Client: How can a small binder grip a surface that mixes exposed backbone, nonpolar patches and acidic side chains? My target is the arsenic resistance N-acetyltransferase ArsN2 from Haloferacales.

Target sequence: MVAHDSPDTFALTQAAPSELSYGRELLDTCGLPTADVTAEMLYIATVDGVRIGVGGLEQSGSVGLLRSIAIDPAYQGNGYGVALCSEIEQVAMDAGITQLFLLTTTAAHFFQQSGYTQIDREMAPPVIQQTTQFSELCPQQATCLRKQLSAASE

Starting 65-residue minibinder: QPPMSLEKIFKASKELIEAIKKAGNEKLAKEAEKMYREAEKNPSLARAYYLIIARKFQRWLKKNQ

The predicted pose of the binder on its target:
């Protein structure tokens, strides 16, 4: 049986501790911060068993922070970033998260096409504003984006 | 290994839409048809849309079968 044409080829799994170095190296290659990244928040995306990217999710009750999204340069341009974010949104919904927030300097249009809307950073919940990503990025001109998960997914 | 070719992705997407229709999930079938047409206009999204719909169908099947 050839499984490469199967609809089940994309997978997202929480990073094992041994996979943290892979995630940090990919993030570093893509110019993203690595110092506060832990395996607990990180997910590894694979297509046909090949690791193609990572993404992070931090949860605080019913709100979450989407962070650390990176696609391996060898696999960019294939739409995998869209698929990766959709799968992390499903993880968030399964965990009871109803709102996702993120900061981006360069990818606002990408996320806006995926249902995120720009908000003032000060309108994010305090628990999100207190995250390392928000606190360390406060001096920058990053765009704050928000998506409601529970209203449209059904 | 390289990703599936664009031709194979569109073929797989058509087959997926038909499977969803046969399973009786009209809402997902309509979503899949809409995304298929958008992918025809912007082929760079074809793979992502195929993967998204395939995963939604798999999750629905687990809940309903």
């Amino acid at each position: 049986m050839v499984a490469h044409d199967s609809p089940d080829t994309f997978a997202l799994t929480q990073a094992a501790p041994s996979e943290l170095s892979y995630g940090r190296e990919l993030l570093d290659t893509c110019g993203l911060p690595t110092a506060d990244v832990t395996a607990e928040m990180l997910y590894i995306a694979t297509v046909d068993g090949v690791r193609i990217g990572v993404g992070g999710l931090e949860q605080s009750g019913s709100v979450g922070l989407l962070r650390s999204i990176a696609i391996d340069p060898a696999y960019q341009g294939n739409g995998y970033g869209v698929a990766l974010c959709s799968e992390i949104e499903q993880v968030a919904m399964d965990a009871g998260i109803t709102q996702l927030f993120l900061l981006t300097t360069t990818a606002a249009h990408f996320f806006q096409q995926s249902g995120y809307t720009q908000i003032d950073r000060e309108m994010a919940p305090p628990v999100i504003q207190q995250t390392t990503q928000f606190s360390e990025l406060c001096p920058q001109q990053a765009t704050c984006l928000r998506k409601q998960l529970s209203a449209a997914s059904e | 290994q390289p990703p599936m070719s664009l031709e194979k992705i569109f073929k797989a997407s058509k087959e997926l839409i038909e499977a969803i229709k046969k399973a009786g999930n009209e809402k997902l079938a309509k979503e899949a048809e809409k995304m298929y047409r958008e992918a025809e206009k912007n082929p760079s999204l074809a793979r992502a849309y195929y993967l998204i719909i395939a995963r939604k169908f798999q999750r629905w099947l687990k809940k309903n079968q």

Consultant: It has to cover nonpolar surface while giving buried polar groups a partner. This binder approaches mainly with its third helix. Every structure and binding effect we discuss is computed, not measured. Each trial makes replacements in the best binder so far, the reference.

Client: The first trial is M4Q/L51Q/A54G. L51 rests on target F10, Y80 and A83, M4 grazes D5, and A54 has no steady contact. Does this tend to improve or spoil binding?

Consultant: It is predicted to spoil it badly, leaving no reliable pose. A polar glutamine probably suits that nonpolar patch poorly, and glycine may also loosen the helix.

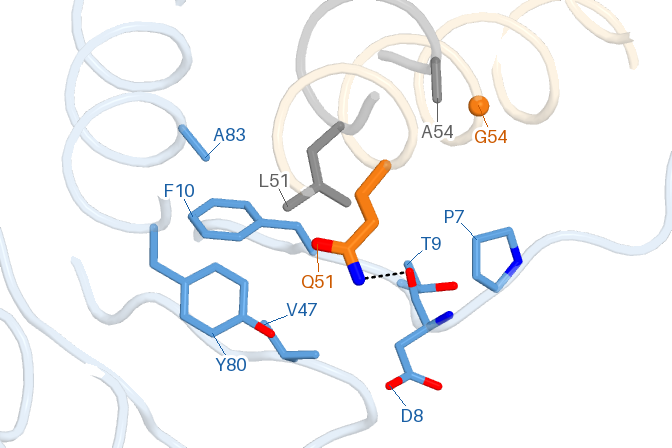
L51Q and A54G near target F10, Y80 and A83, with old side chains gray, new ones orange and target residues blue. These views use one predicted model apiece and draw its polar contacts as dashes; the description keeps to bonds found in a majority of the models.

Client: Y50 lies against target P7, and R55 forms a salt bridge with E87. Does Y50M/A54L/R55N make a better or a worse binder?

Consultant: A far better one in the predictions, and it becomes the reference. N55 hydrogen-bonds to target E87 and the F10 backbone, L54 grazes D8, and M50 has no steady partner. The pose shifts: binder S44 gains a hydrogen bond to the G77 backbone, R47 gains a salt bridge with D48, A48 moves from V82 to Y80, and L51 leaves Y80. The short amide may allow a closer fit, though no replacement is tested alone.

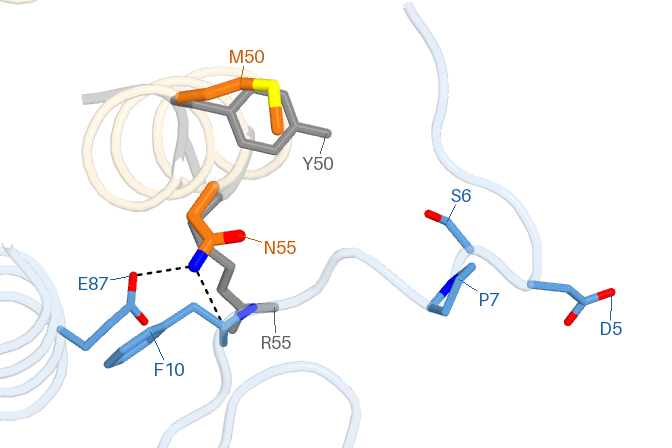
R55N and Y50M near target P7, F10 and E87.

Client: R47 now pairs with target D8 and D48 and hydrogen-bonds to Y80. R59 pairs with E87 and leans on Q90, while A12, in the first helix, has no steady contact. Is it correct that A12I/R47N/R59N outperforms the reference?

Consultant: No, it is predicted to underperform severely, without a dependable pose. Neutral asparagines cannot preserve those salt bridges, which is a likely cause.

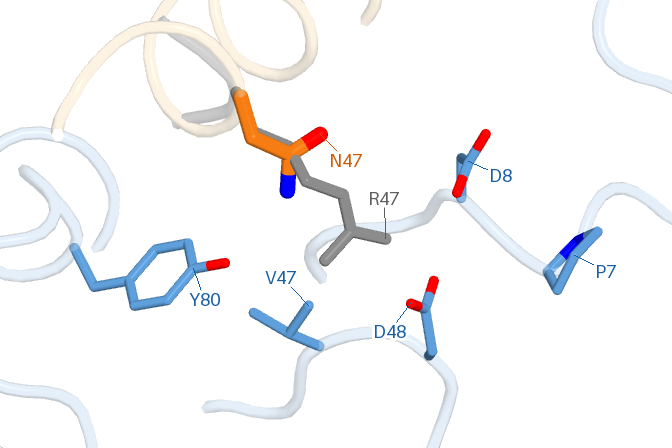
R47N overlaid on the reference pose, near target D8, D48 and Y80.

Client: L45 skims target G77, N78 and G79, L51 sits on D8, T9 and F10, and I52 on V82 and A83. With L45T/L51M/I52M, does the binder hold on any differently?

Consultant: Yes, it is modelled to hold on better, and all three are carried forward. T45 settles on target N78 and G79, M51 covers T9, F10 and V47, and M52 adds S86 to V82 and A83. Binder Y49 also meets G79. Flexible methionines may follow this surface more closely, but the credit belongs to the set.

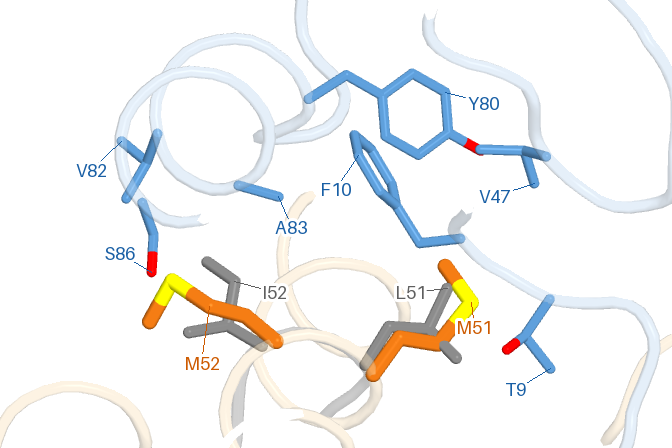
L51M and I52M near target F10, V47, V82, A83 and S86.

Client: T45 lies on target N78 and G79, R47 pairs with D48, and Y49 covers G79 and V82. True or false: T45F/R47L/Y49K would outperform the reference.

Consultant: False, it is expected to do far worse, and no clear pose emerges. Leucine gives up the salt bridge, and phenylalanine may crowd the target loop.

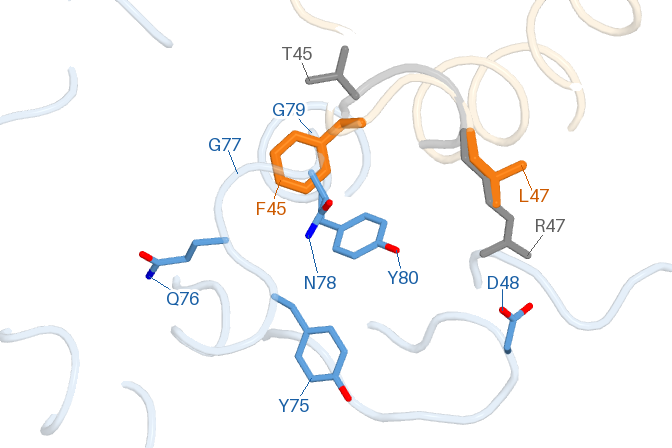
T45F and R47L overlaid on the reference pose, near target D48, N78 and G79.

Client: R47 and R59 pair with target D48 and E87, and K63 just brushes Q90. Is R47E/R59H/K63H an upgrade or a downgrade?

Consultant: A large predicted downgrade, with no settled placement. Glutamate probably repels target D48, and histidine, shorter and mostly neutral, is a poor stand-in for arginine.

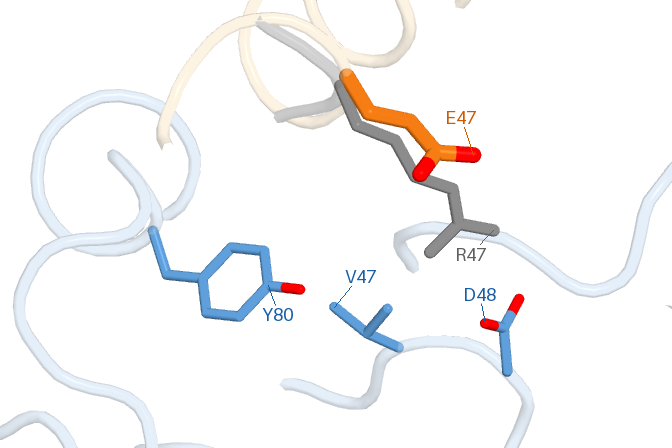
R47E overlaid on the reference pose, near target V47, D48 and Y80.

Client: M35, in the second helix, grazes target V82, K56 grazes S86, and R47 pairs with D48. Does M35F/R47I/K56H improve or spoil binding?

Consultant: It greatly spoils computed binding. F35 rests on target V82 and H56 hydrogen-bonds to S86, but I47 has no lasting contact. The lost salt bridge seems to outweigh both gains.

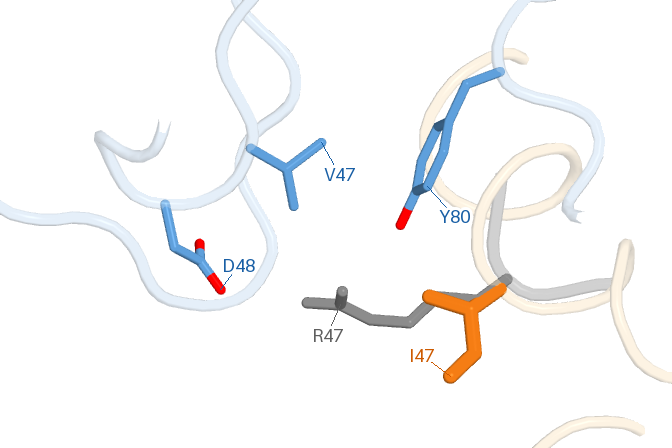
R47I near target V47, D48 and Y80.

Client: K27 has no steady partner, M35 brushes target V82, and N55 bonds to E87 and the F10 backbone. Is K27Q/M35R/N55M a better or a worse binder?

Consultant: A worse one, by prediction. M55 touches the same target residues but cannot supply the amide's hydrogen bonds, which may explain the drop. Binder M51 also loses V47, R35 only skims V82, Q113 and S114, and Q27 stays unengaged.

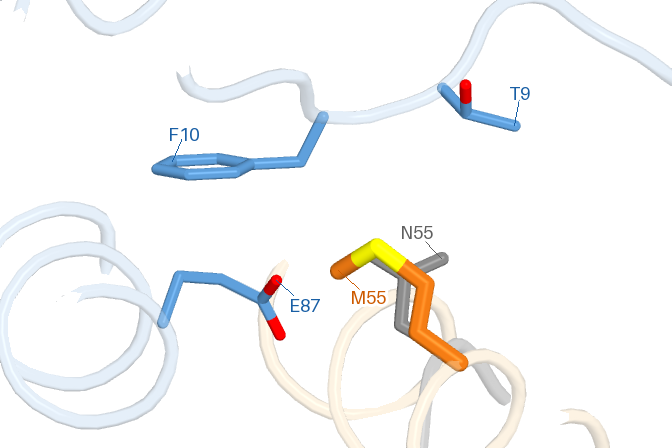
N55M near target T9, F10 and E87.

Client: Y49 covers target G79 and V82, M52 spans V82, A83 and S86, and R59 pairs with E87. Is it fair to say Y49E/M52F/R59H beats the reference?

Consultant: No, it is predicted to fall far short, and its pose is uncertain. Charge beside a nonpolar patch, a rigid ring and a lost salt bridge could each contribute.

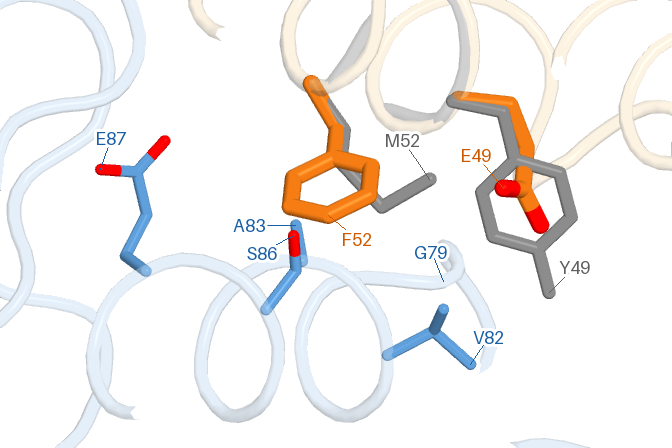
M52F and Y49E overlaid on the reference pose, near target G79, V82, A83 and S86.

Client: K34 hydrogen-bonds to the target's Q113 backbone, A48 nestles against G79 and Y80, and K63 brushes Q90. Does K34R/A48K/K63N change the binder's hold?

Consultant: Yes, its modelled hold is far weaker, with no convincing pose. A long, charged lysine probably cannot fit where alanine sits, although the other replacements may matter too.

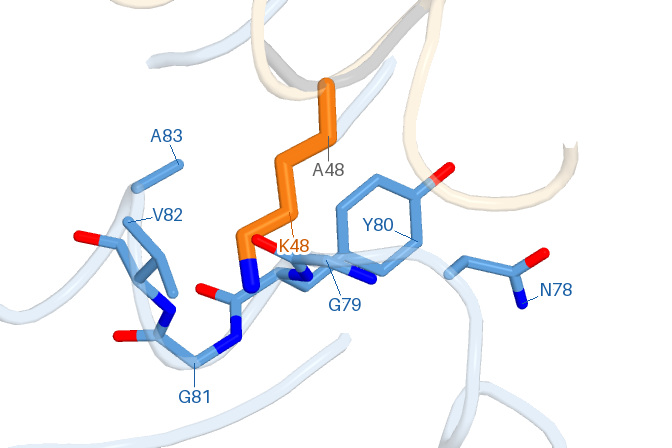
A48K overlaid on the reference pose, near target G79 and Y80.

Client: T45 meets target N78 and G79, while R47 and R59 pair with D48 and E87. True or false: T45V/R47V/R59F would do better than the reference.

Consultant: False, it is expected to do much worse, and cannot be placed reliably. Valine is about threonine's size, so losing both arginines is the likelier cause.

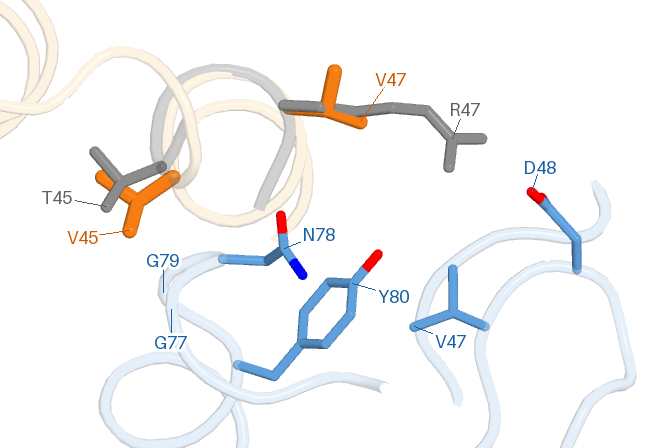
R47V and T45V overlaid on the reference pose, near target D48, N78 and G79.

Client: S44 bonds to the target's G77 backbone, N55 to F10 and E87, and R59 pairs with E87. Upgrade or downgrade for S44L/N55H/R59S?

Consultant: A steep downgrade in the predictions, with no trustworthy pose. Polar links along the helix are probably lost together; leucine, for one, has no hydroxyl to offer the target backbone.

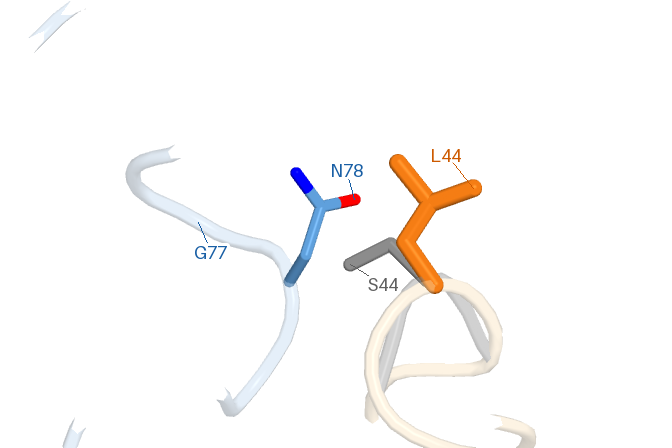
S44L overlaid on the reference pose, near target G77 and N78.

Client: A48 touches target G79 and Y80, M51 covers T9, F10 and V47, and M52 covers V82, A83 and S86. Does A48F/M51L/M52W tend to help or harm binding?

Consultant: It is predicted to harm it greatly, leaving the pose unresolved. Earlier designs accommodate L51, so crowding by the two large rings is more plausible.

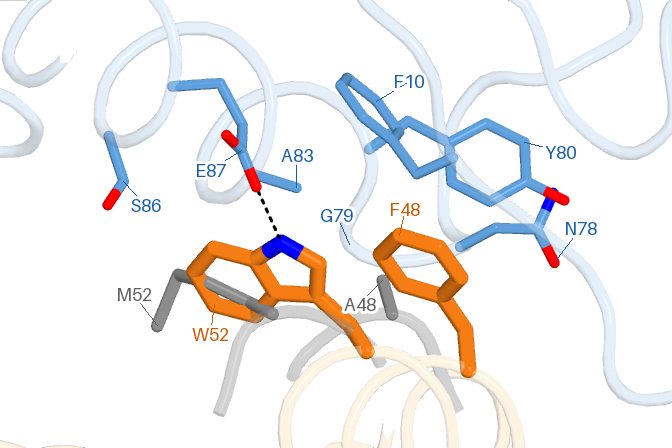
A48F and M52W near target G79, Y80, A83 and S86.

Client: Y49 lies on target G79 and V82, M51 on T9, F10 and V47, and R59 pairs with E87. Does Y49M/M51K/R59H give a better or a worse binder?

Consultant: A far worse one as computed, with no clear docking position. Burying lysine's charge against target F10 and V47 is probably costly, as is losing the arginine.

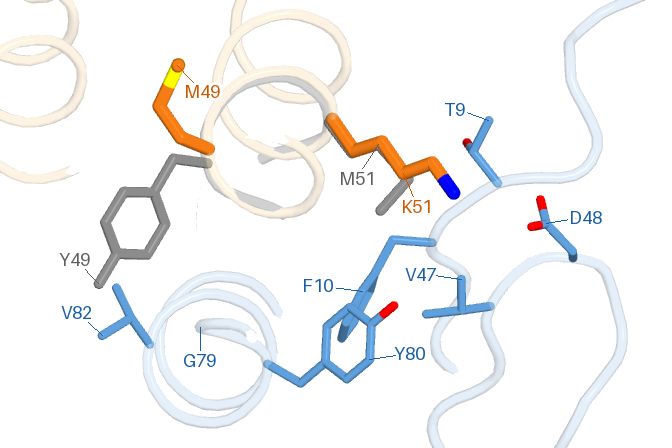
M51K and Y49M overlaid on the reference pose, near target F10, V47, G79 and V82.

Client: K34 bonds to the target's Q113 backbone, while M51 and M52 cover the patches around F10 and A83. Does K34L/M51F/M52F outperform the reference?

Consultant: No, it is predicted to underperform by a wide margin, with no firm pose. Being nonpolar may not suffice here, since rings cannot bend like methionine. The lost lysine hydrogen bond clouds that reading.

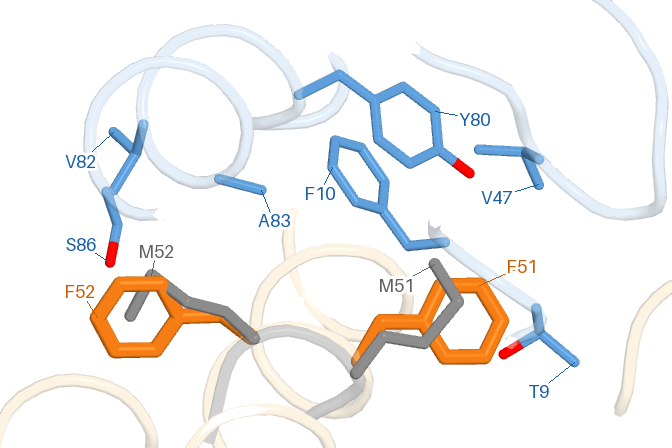
M51F and M52F near target F10, V47, V82 and A83.

Client: T45 rests on target N78 and G79, M52 on V82, A83 and S86, and R59 pairs with E87. Does T45L/M52T/R59N hold on any differently?

Consultant: Yes, it loses much of its modelled hold, and no pose stands out. Earlier designs tolerate L45, so threonine's short reach at 52 and the lost salt bridge are stronger suspects.

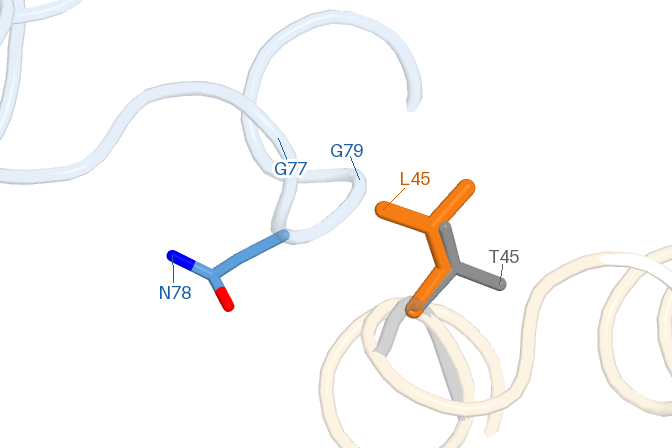
T45L overlaid on the reference pose, near target G77, N78 and G79.

Client: Which design is best overall?

Consultant: The one from the fourth trial, carrying L45T/Y50M/L51M/I52M/A54L/R55N. It is predicted to bind far better than the start, and its interface is modelled with confidence.

Final sequence: QPPMSLEKIFKASKELIEAIKKAGNEKLAKEAEKMYREAEKNPSTARAYMMMILNKFQRWLKKNQ

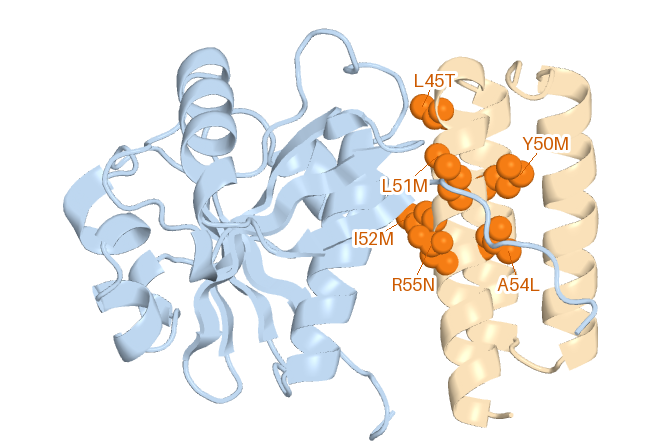
The whole final complex, with the target pale blue, the binder pale orange and side chains that differ from the start as orange spheres.

Client: So what does this target want from a binder?

Consultant: The predictions favor a helix with a pliable nonpolar middle flanked by polar anchors. In the middle, binder M51 covers target T9, F10 and V47, and M52 covers V82, A83 and S86. Compact T45 and A48 fit against the target loop around G79, with Y49 alongside.

For anchors, they favor arginines at binder positions 47 and 59, facing target D48 and E87, and asparagine at 55, linking E87 to the F10 backbone. Binder S44 and K34 add hydrogen bonds to the target backbone at G77 and Q113.

They argue against removing either arginine, placing aromatic rings at 45, 48, 51 or 52, putting charge at 48, 49 or 51, or giving up the hydrogen bonds at 44 and 55. Because every trial combines replacements, each single-position preference remains an inference.